# A minibinder for archaeal inosine-5'-monophosphate dehydrogenase

The surface that this minibinder covered on archaeal inosine-5'-monophosphate dehydrogenase had two parts: a largely hydrophobic helical face bordered by charged residues, and an exposed strand edge. The 73-residue binder laid its second helix against the face and paired its fourth strand with the edge.

Target sequence: MIKVKDAMEKNVIKFHADDKISDVAQSLRDNRISGAPIVDENLKIIGIISEGDIMRLLEVHSPRLNLILPSPLDLIELPIRMKYEIDEIAEDMNRAASVLIGEIMTKEVLTVKEDDDISDAAQLMDTHSINRLPVVDDEGKLIGIVTRGDLINALVRI

Starting binder: MTLEELLSRRLLVRVDIYVHFKDGRVVHIPGTPSYARADEAAALEMFYAFLAYEDEGPIKKIEVEVTILERPQ

The predicted pose of the binder on its target:
């Protein structure tokens, strides 16, 4: 049976609770990932940060969408354009950018062990509708990450 | 359905950002189609554009163009 350690990525992008949202958001975008684990100084998992967490922080700014809805009939494409003058958004954007990720992170983190079967990791991903799982050792230290794509790649190679 | 309902459904969407600078420059950040809630995708992409370009010169405005690429159910 294929083990998590055989499918996982060992070079894990990770953050600390005192990292700013601006730096974390840029790193997520640059690395084309939607979330990453948060660790303490001993590499123990203390949370997870995702684009969803960032979007919830930004949600208070969505009420300014001043849109005129085009007809919803059989249109394949429905262009909606929003215009934001910088004076209207800069304070809110700068405030969001300076938030520390520890303030908004998800603290209940599902993890797997390197000796778990990849079927167990797949089941957790499906049950909780998540696409990646941190891999920890027996002391709870982060040693890798496994994604839904990693599991598929491992299965295809056998 | 209401606009709010449409923007909160997960649909195939594309978000294009236009950053307008006070000196008249306009930078187009082209979107890639993705399956997302349009309201969340728009907010996130505007935030990324703000972060990426705030040091490139004084910004005048940011335009966010959301295109829904499939018929809503």
């Amino acid at each position: 049976m294929i083990k998590v350690k055989d499918a996982m990525e060992k070079n894990v992008i990770k953050f600390h609770a005192d990292d700013k949202i601006s730096d974390v958001a840029q790193s997520l975008r640059d690395n084309r990932i939607s979330g990453a684990p948060i660790v303490d100084e001993n590499l123990k998992i203390i949370g997870i940060i995702s684009e969803g967490d960032i979007m919830r922080l930004l949600e208070v700014h969505s009420p300014r969408l001043n849109l005129i809805l085009p007809s919803p009939l059989d249109l394949i494409e429905l262009p909606i354009r929003m215009k934001y003058e910088i004076d209207e958004i800069a304070e809110d954007m700068n405030r969001a950018a300076s938030v520390l990720i520890g303030e908004i992170m998800t603290k209940e983190v599902l993890t797997v062990k390197e000796d778990d079967d990849i079927s167990d990791a797949a089941q957790l991903m499906d049950t909780h509708s998540i696409n990646r799982l941190p891999v920890v050792d027996d002391e709870g230290k982060l040693i890798g990450i496994v994604t839904r794509g990693d599991l598929i790649n491992a299965l295809v190679r056998i | 359905m209401t606009l709010e309902e449409l923007l909160s459904r997960r649909l195939l969407v594309r978000v294009d950002i236009y950053v307008h600078f006070k000196d008249g420059r306009v930078v187009h950040i082209p979107g890639t189609p993705s399956y997302a809630r349009a309201d969340e995708a728009a907010a996130l992409e505007m935030f990324y554009a703000f972060l990426a370009y705030e040091d490139e010169g004084p910004i005048k405005k940011i335009e966010v163009e959301v295109t829904i690429l499939e018929r809503p159910q």

All structures and binding changes described here were predicted by computation, not observed in experiments.

## L6H/F47H/Y48F

In the binder's second helix, Phe47 lay among target Ile21, Ile54, Leu58, Met93, Ala96 and Ala97, while Tyr48 hydrogen-bonded to target Glu51. Binder Leu6 only grazed the target. With two histidines and a phenylalanine substituted, predicted affinity fell sharply, and no reliable pose emerged. A polar ring probably suited the hydrophobic patch poorly, although no edit was isolated.

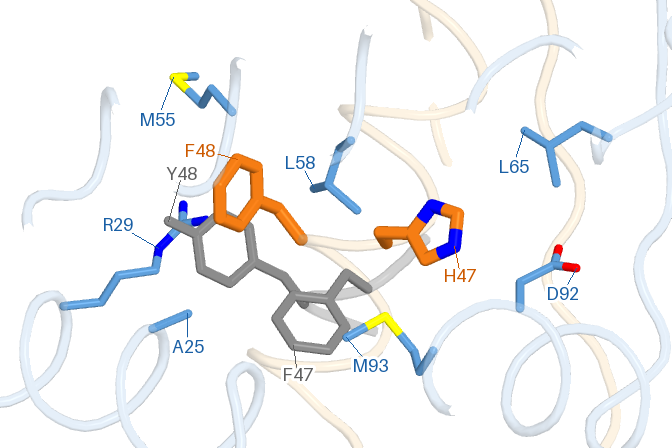
F47H and Y48F (old side chains gray, new orange) near target Arg29, Leu58 and Met93 (blue). Each close-up shows one of several predicted models, with close polar atoms joined by dashes; a bond that most other predictions lack is treated as absent in the text.

## A43Q/E45I/Y48A

Binder Ala43 touched target Leu58, Glu45 formed a salt bridge with target Arg29, and Tyr48 leaned on target Ala25 and Arg29. Replacing all three scored far below the starting design. The binder could not be placed with confidence, perhaps because both the charge and the ring facing that arginine were gone.

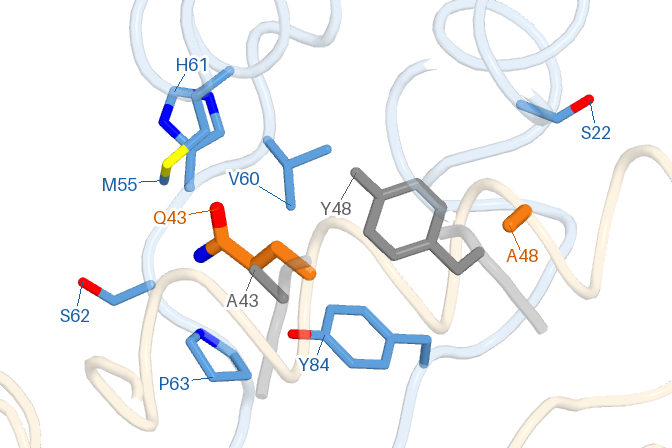
Y48A and A43Q near target Ser22, Met55 and Tyr84.

## E70Q

Binder Glu70, a loop residue brushing target Ile76, became glutamine. Predicted affinity held about steady. The contact stayed marginal, suggesting that the charge mattered little.

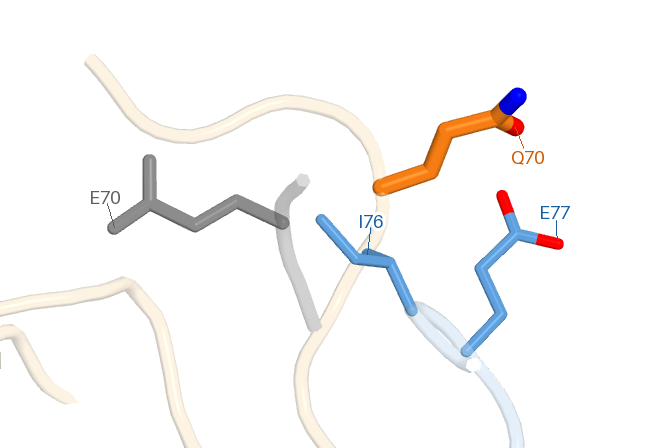
E70Q near target Ile76 and Glu77.

## Y48W/E65W/T67I

Tryptophans replaced binder Tyr48 and Glu65, the polar partners of target Glu51 and Arg81, and isoleucine replaced Thr67 beside target Glu77. The variant ranked worse than the start. Both new strand residues reached target Pro79, but Trp48 retained only target Arg29. The added bulk apparently did not repay the lost hydrogen bond and salt bridge.

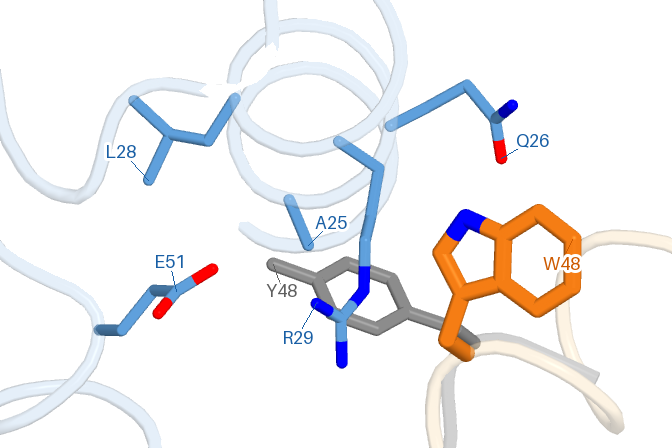
Y48W near target Ala25, Arg29 and Glu51.

## F50Y/K61Y/V64A

Binder Phe50 rested against target Ile86, Ala90, Met93 and Asn94. On the binder's strand, Lys61 sat near the like charge of target Lys83, and Val64 touched target Met82 and Tyr84. With two tyrosines and an alanine in their places, the variant came out ahead in the prediction and became the best design so far.

Tyr50 added a hydrogen bond to target Asn94, Tyr61 lay against target Lys83 and Glu85, and Ala64 kept the backbone pairing. Relief of charge repulsion may have helped, but the edits' shares were not separated.

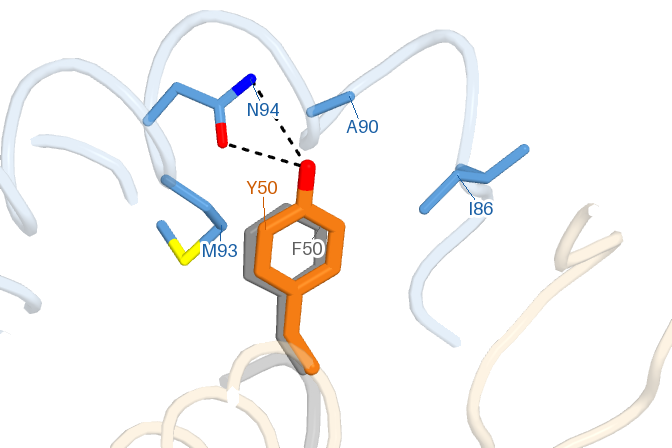
F50Y near target Ile86, Ala90, Met93 and Asn94.

## L44I/F47N/V66I

Isoleucines replaced binder Leu44, which touched target Glu51 and Met55, and Val66, which paired with target Ile80. Asparagine replaced Phe47 in the hydrophobic patch. The variant ranked far worse and yielded no dependable pose. As with histidine, a polar residue at binder position 47 was a plausible but unproven cause.

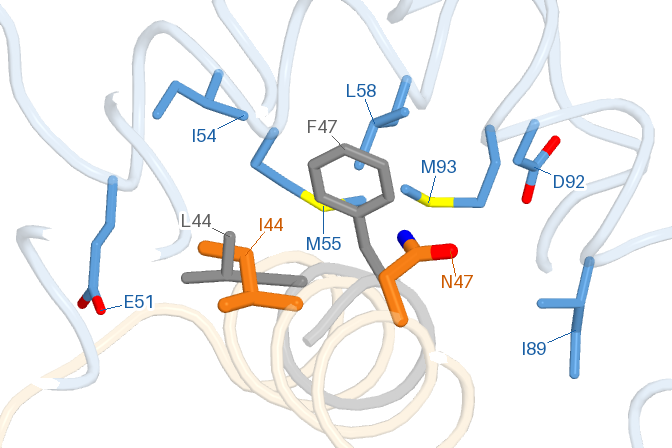
F47N and L44I near target Ile54, Met55, Leu58 and Met93.

## A43N

Binder Ala43, whose backbone now hydrogen-bonded to target Tyr84, became asparagine. This edit was expected to enhance affinity and was carried forward. Asn43 kept the backbone bond and added a side-chain bond to the same tyrosine, probably securing the helix more firmly.

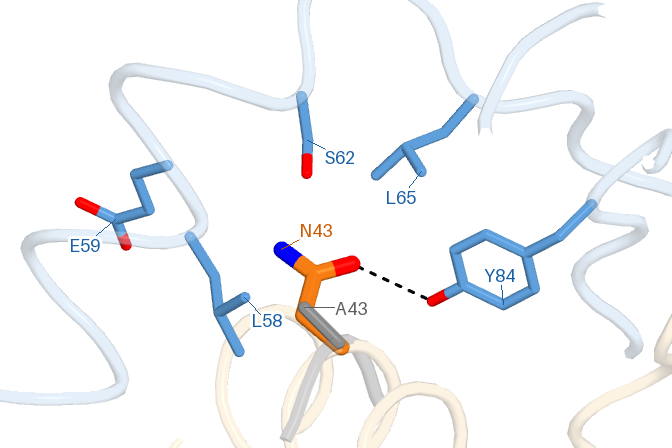
A43N near target Leu58, Ser62 and Tyr84.

## I17T

Ile17, in the binder's first strand, had no lasting target contact. Threonine there scored about level with the best design so far. It also stayed off the interface and was not kept.

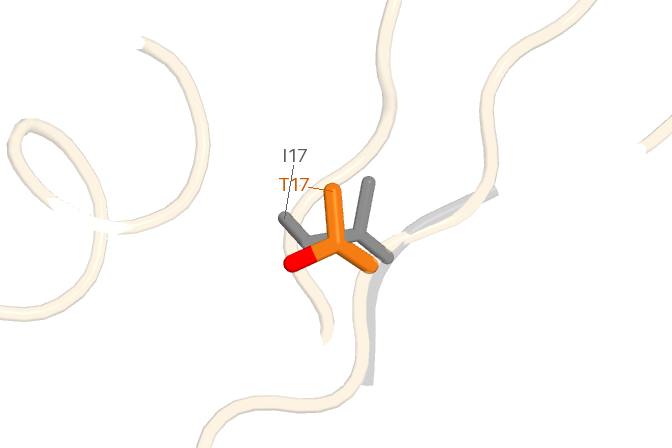
I17T, with no target residue close enough to draw.

## E63F

Phenylalanine replaced binder Glu63, then salt-bridged to target Arg81. The ranking hardly moved, and glutamate stayed. The ring lay along target Arg81 and Lys83, possibly trading the ion pair for comparable nonpolar contact.

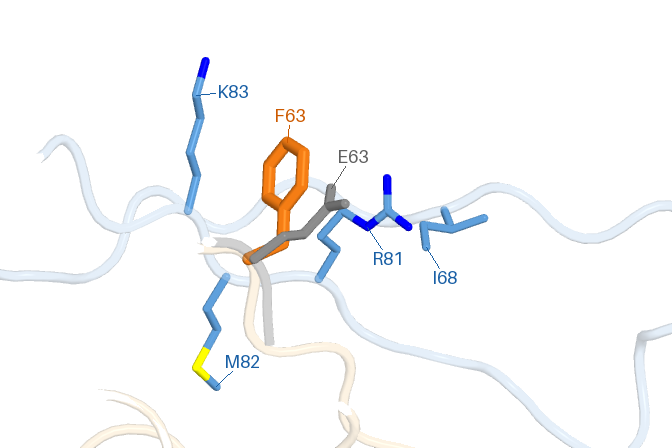
E63F near target Arg81, Met82 and Lys83.

## Y50T

Binder Tyr50, spanning target Ile86, Ala90, Met93 and Asn94, was shortened to threonine. Predicted affinity fell. Thr50 scarcely reached target Met93 and made no bond to Asn94, suggesting that a hydroxyl on a short side chain could not replace the ring.

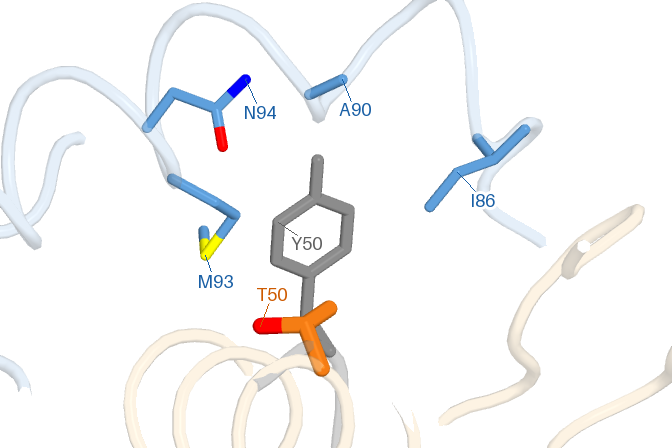
Y50T near target Ile86, Met93 and Asn94.

## A42V/Y50S/R71V

Serine replaced the same tyrosine, while valines replaced binder Ala42, against target Met82, and Arg71, against target Ile76. The variant came out behind in the prediction. Val42 met target Tyr84, and binder Asn43 lost both bonds to it. Val71 gained target Pro72, but Ser50 only skimmed target Met93. The missing ring and bonds could each have contributed.

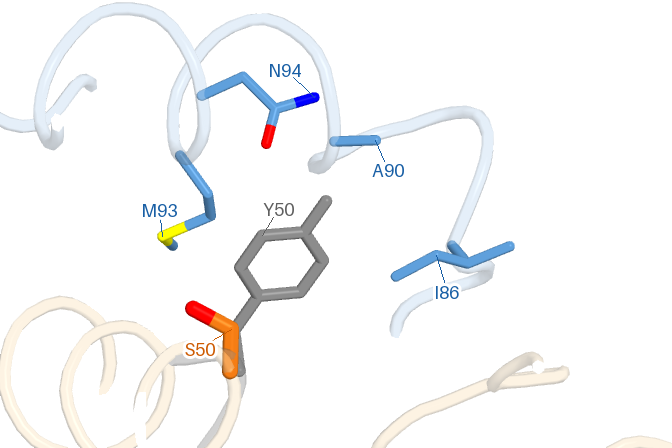
Y50S near target Ile86, Ala90 and Met93.

## M46W

Binder Met46, nestled among target Tyr84, Ile89 and Met93, became tryptophan. This edit was expected to reduce affinity greatly. Trp46 kept those neighbours, but binder Asn43 lost its backbone bond to target Tyr84, and binder Phe47 lost touch with target Ile21. The rigid indole probably disturbed a fit that flexible methionine allowed.

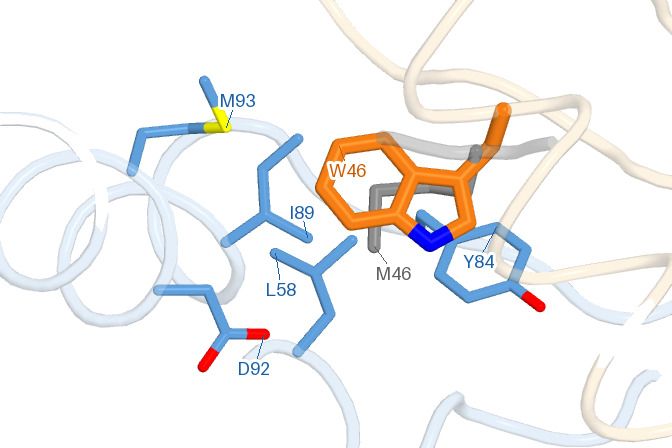
M46W near target Tyr84, Ile89 and Met93.

## N43I/Y48W/Y61I

Binder Asn43 and Tyr48 hydrogen-bonded to target Tyr84 and Glu51, respectively, and Tyr61 covered target Lys83 and Glu85. Replacing them scored below the best design so far. Ile43 touched target Met55 and Leu58, Trp48 kept only target Arg29, and Ile61 only target Glu85. The lost hydrogen bonds offered a likely explanation.

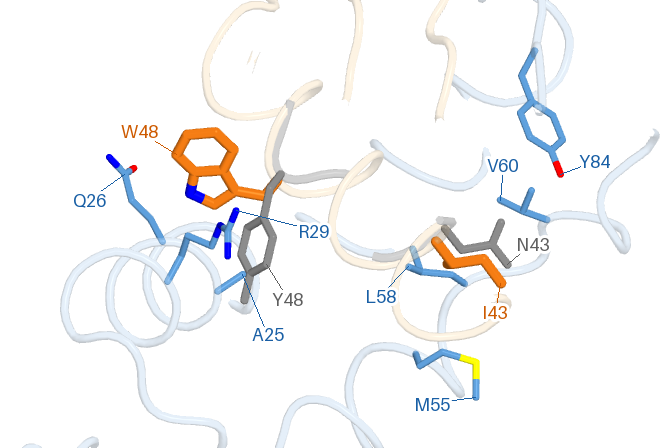
Y48W and N43I near target Arg29, Met55, Leu58 and Tyr84.

## S34R/E40D/I68L

Ser34, in the binder's third strand, made no persistent contact. Binder Glu40 touched target Met55 near Glu59, and Ile68 shared a backbone bond with target Glu77. With arginine, aspartate and leucine substituted, predicted affinity rose, and all three were kept.

Arg34 formed a salt bridge with target Glu51, despite lying near target Arg29. Asp40 kept the same neighbours, and Leu68 lost steady contact. The new ion pair seemed the likeliest benefit, though it was never tested alone.

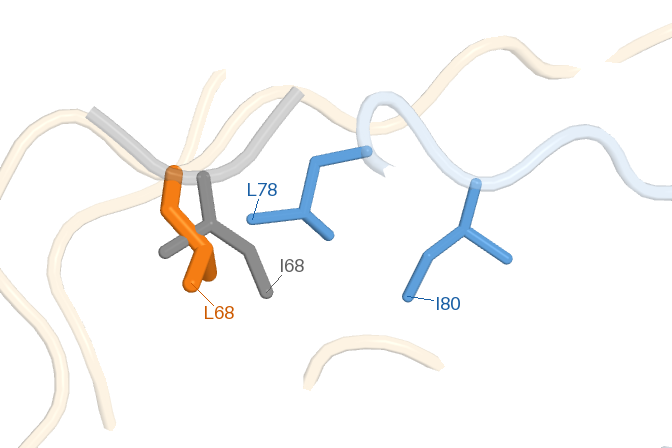
I68L near target Leu78 and Ile80.

## E4N/I62V/E63D

Binder Glu4 had no stable partner, Ile62 paired with the backbone of target Tyr84, and Glu63 now only brushed target Arg81 and Met82. Shortening all three left predicted affinity essentially unchanged, and the variant was set aside. Asn4 bonded to target Asn66 without evident benefit, while Val62 preserved the pairing, presumably because it needed only backbone atoms.

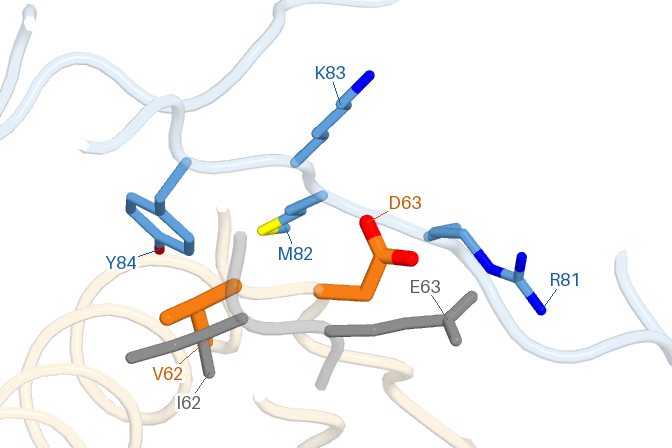
I62V and E63D near target Arg81, Lys83 and Tyr84.

## N43P/Y61S/A64V

Proline replaced binder Asn43, the partner of target Tyr84. Serine replaced Tyr61 beside target Lys83 and Glu85, and valine returned at Ala64, opposite target Met82. The variant ranked worse. The strand contacts survived and Val64 reached target Tyr84, but Pro43 made neither hydrogen bond. That loss, perhaps with helix strain from proline, could explain the decline.

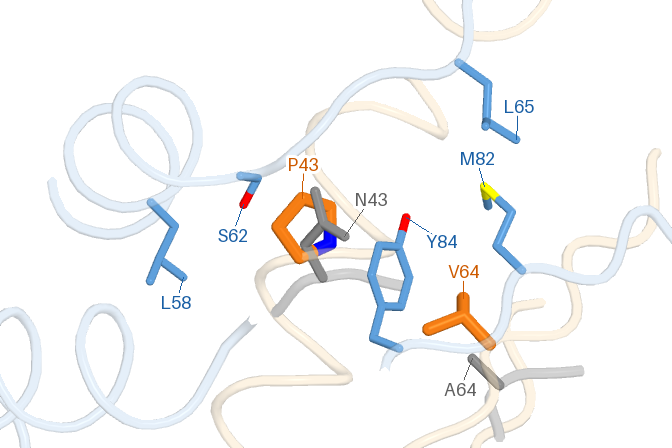
N43P and A64V near target Leu58, Met82 and Tyr84.

## N43Y

Binder Asn43, touching target Leu58 and bonded to Tyr84, was changed alone to tyrosine. Predicted affinity fell steeply. The ring reached target Leu58, Ser62, Pro63 and Met93 but forfeited both bonds. Since alanine had been tolerated here, excess bulk probably added to the cost.

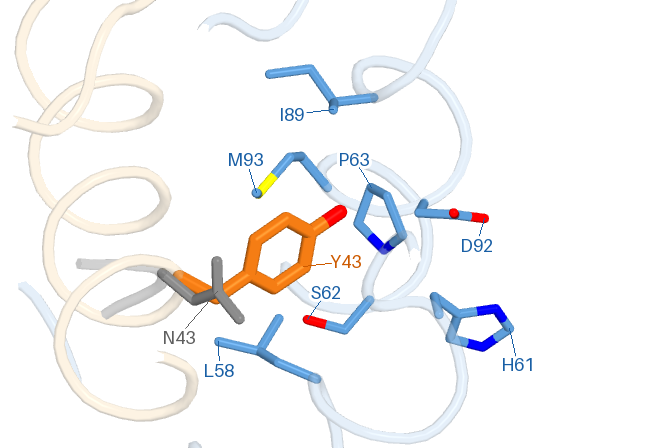
N43Y near target Leu58, Ser62, Pro63 and Met93.

## Y50F

Binder Tyr50, hydrogen-bonded to target Asn94, reverted to phenylalanine. The two designs ranked about equally, and tyrosine stayed. Phe50 covered target Ile86, Ala90, Met93 and Asn94 without the bond, implying that the ring mattered more than its hydroxyl.

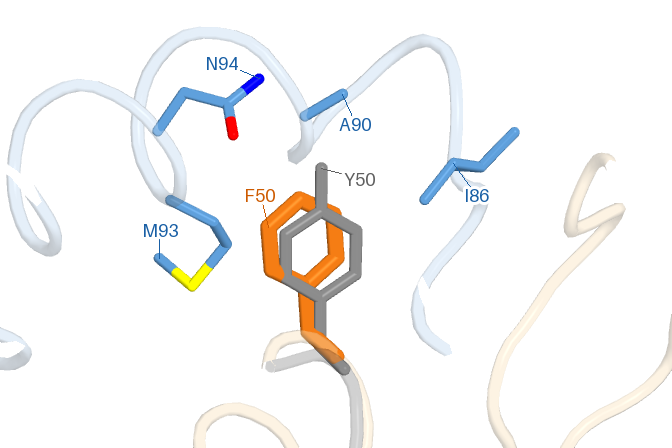
Y50F near target Ile86, Ala90, Met93 and Asn94.

## The final design and the target's preferences

The best design overall carried S34R/E40D/A43N/F50Y/K61Y/V64A/I68L. It ranked far better than the start, with a confidently predicted interface.

Final binder: MTLEELLSRRLLVRVDIYVHFKDGRVVHIPGTPRYARADDAANLEMFYAYLAYEDEGPIKYIEAEVTLLERPQ

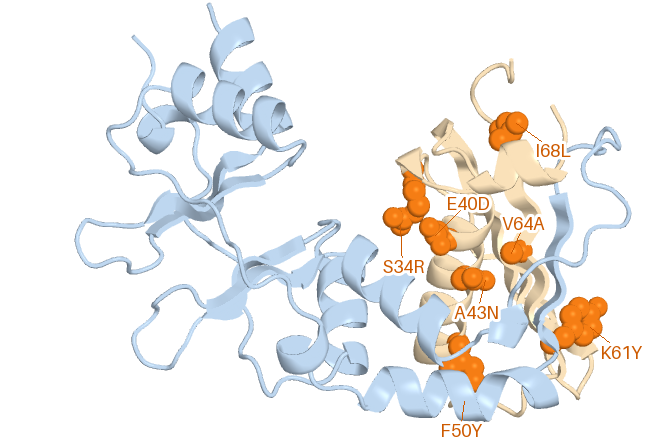
The final complex, with the target pale blue, the binder pale orange and side chains that differ from the start as orange spheres.

The predictions favored a binder helix with a hydrophobic centre: flexible Met46, Phe47 in the patch around target Leu58 and Met93, and either phenylalanine or tyrosine at position 50. Beside these, they favored compact Asn43 bonding to target Tyr84. Binder Tyr48 and Arg34 engaged target Glu51, and binder Glu45 met target Arg29, though the evidence for these three and for Phe47 came only from combined edits.

Along the strand, binder positions 60, 62, 64 and 66 held the target's edge through backbone bonds, and the favored design had tyrosine instead of lysine beside target Lys83. The predictions argued against tryptophan at binder position 46, tyrosine at 43 and short polar residues at 50, and, less directly, against polar residues at 47 or replacing Tyr48.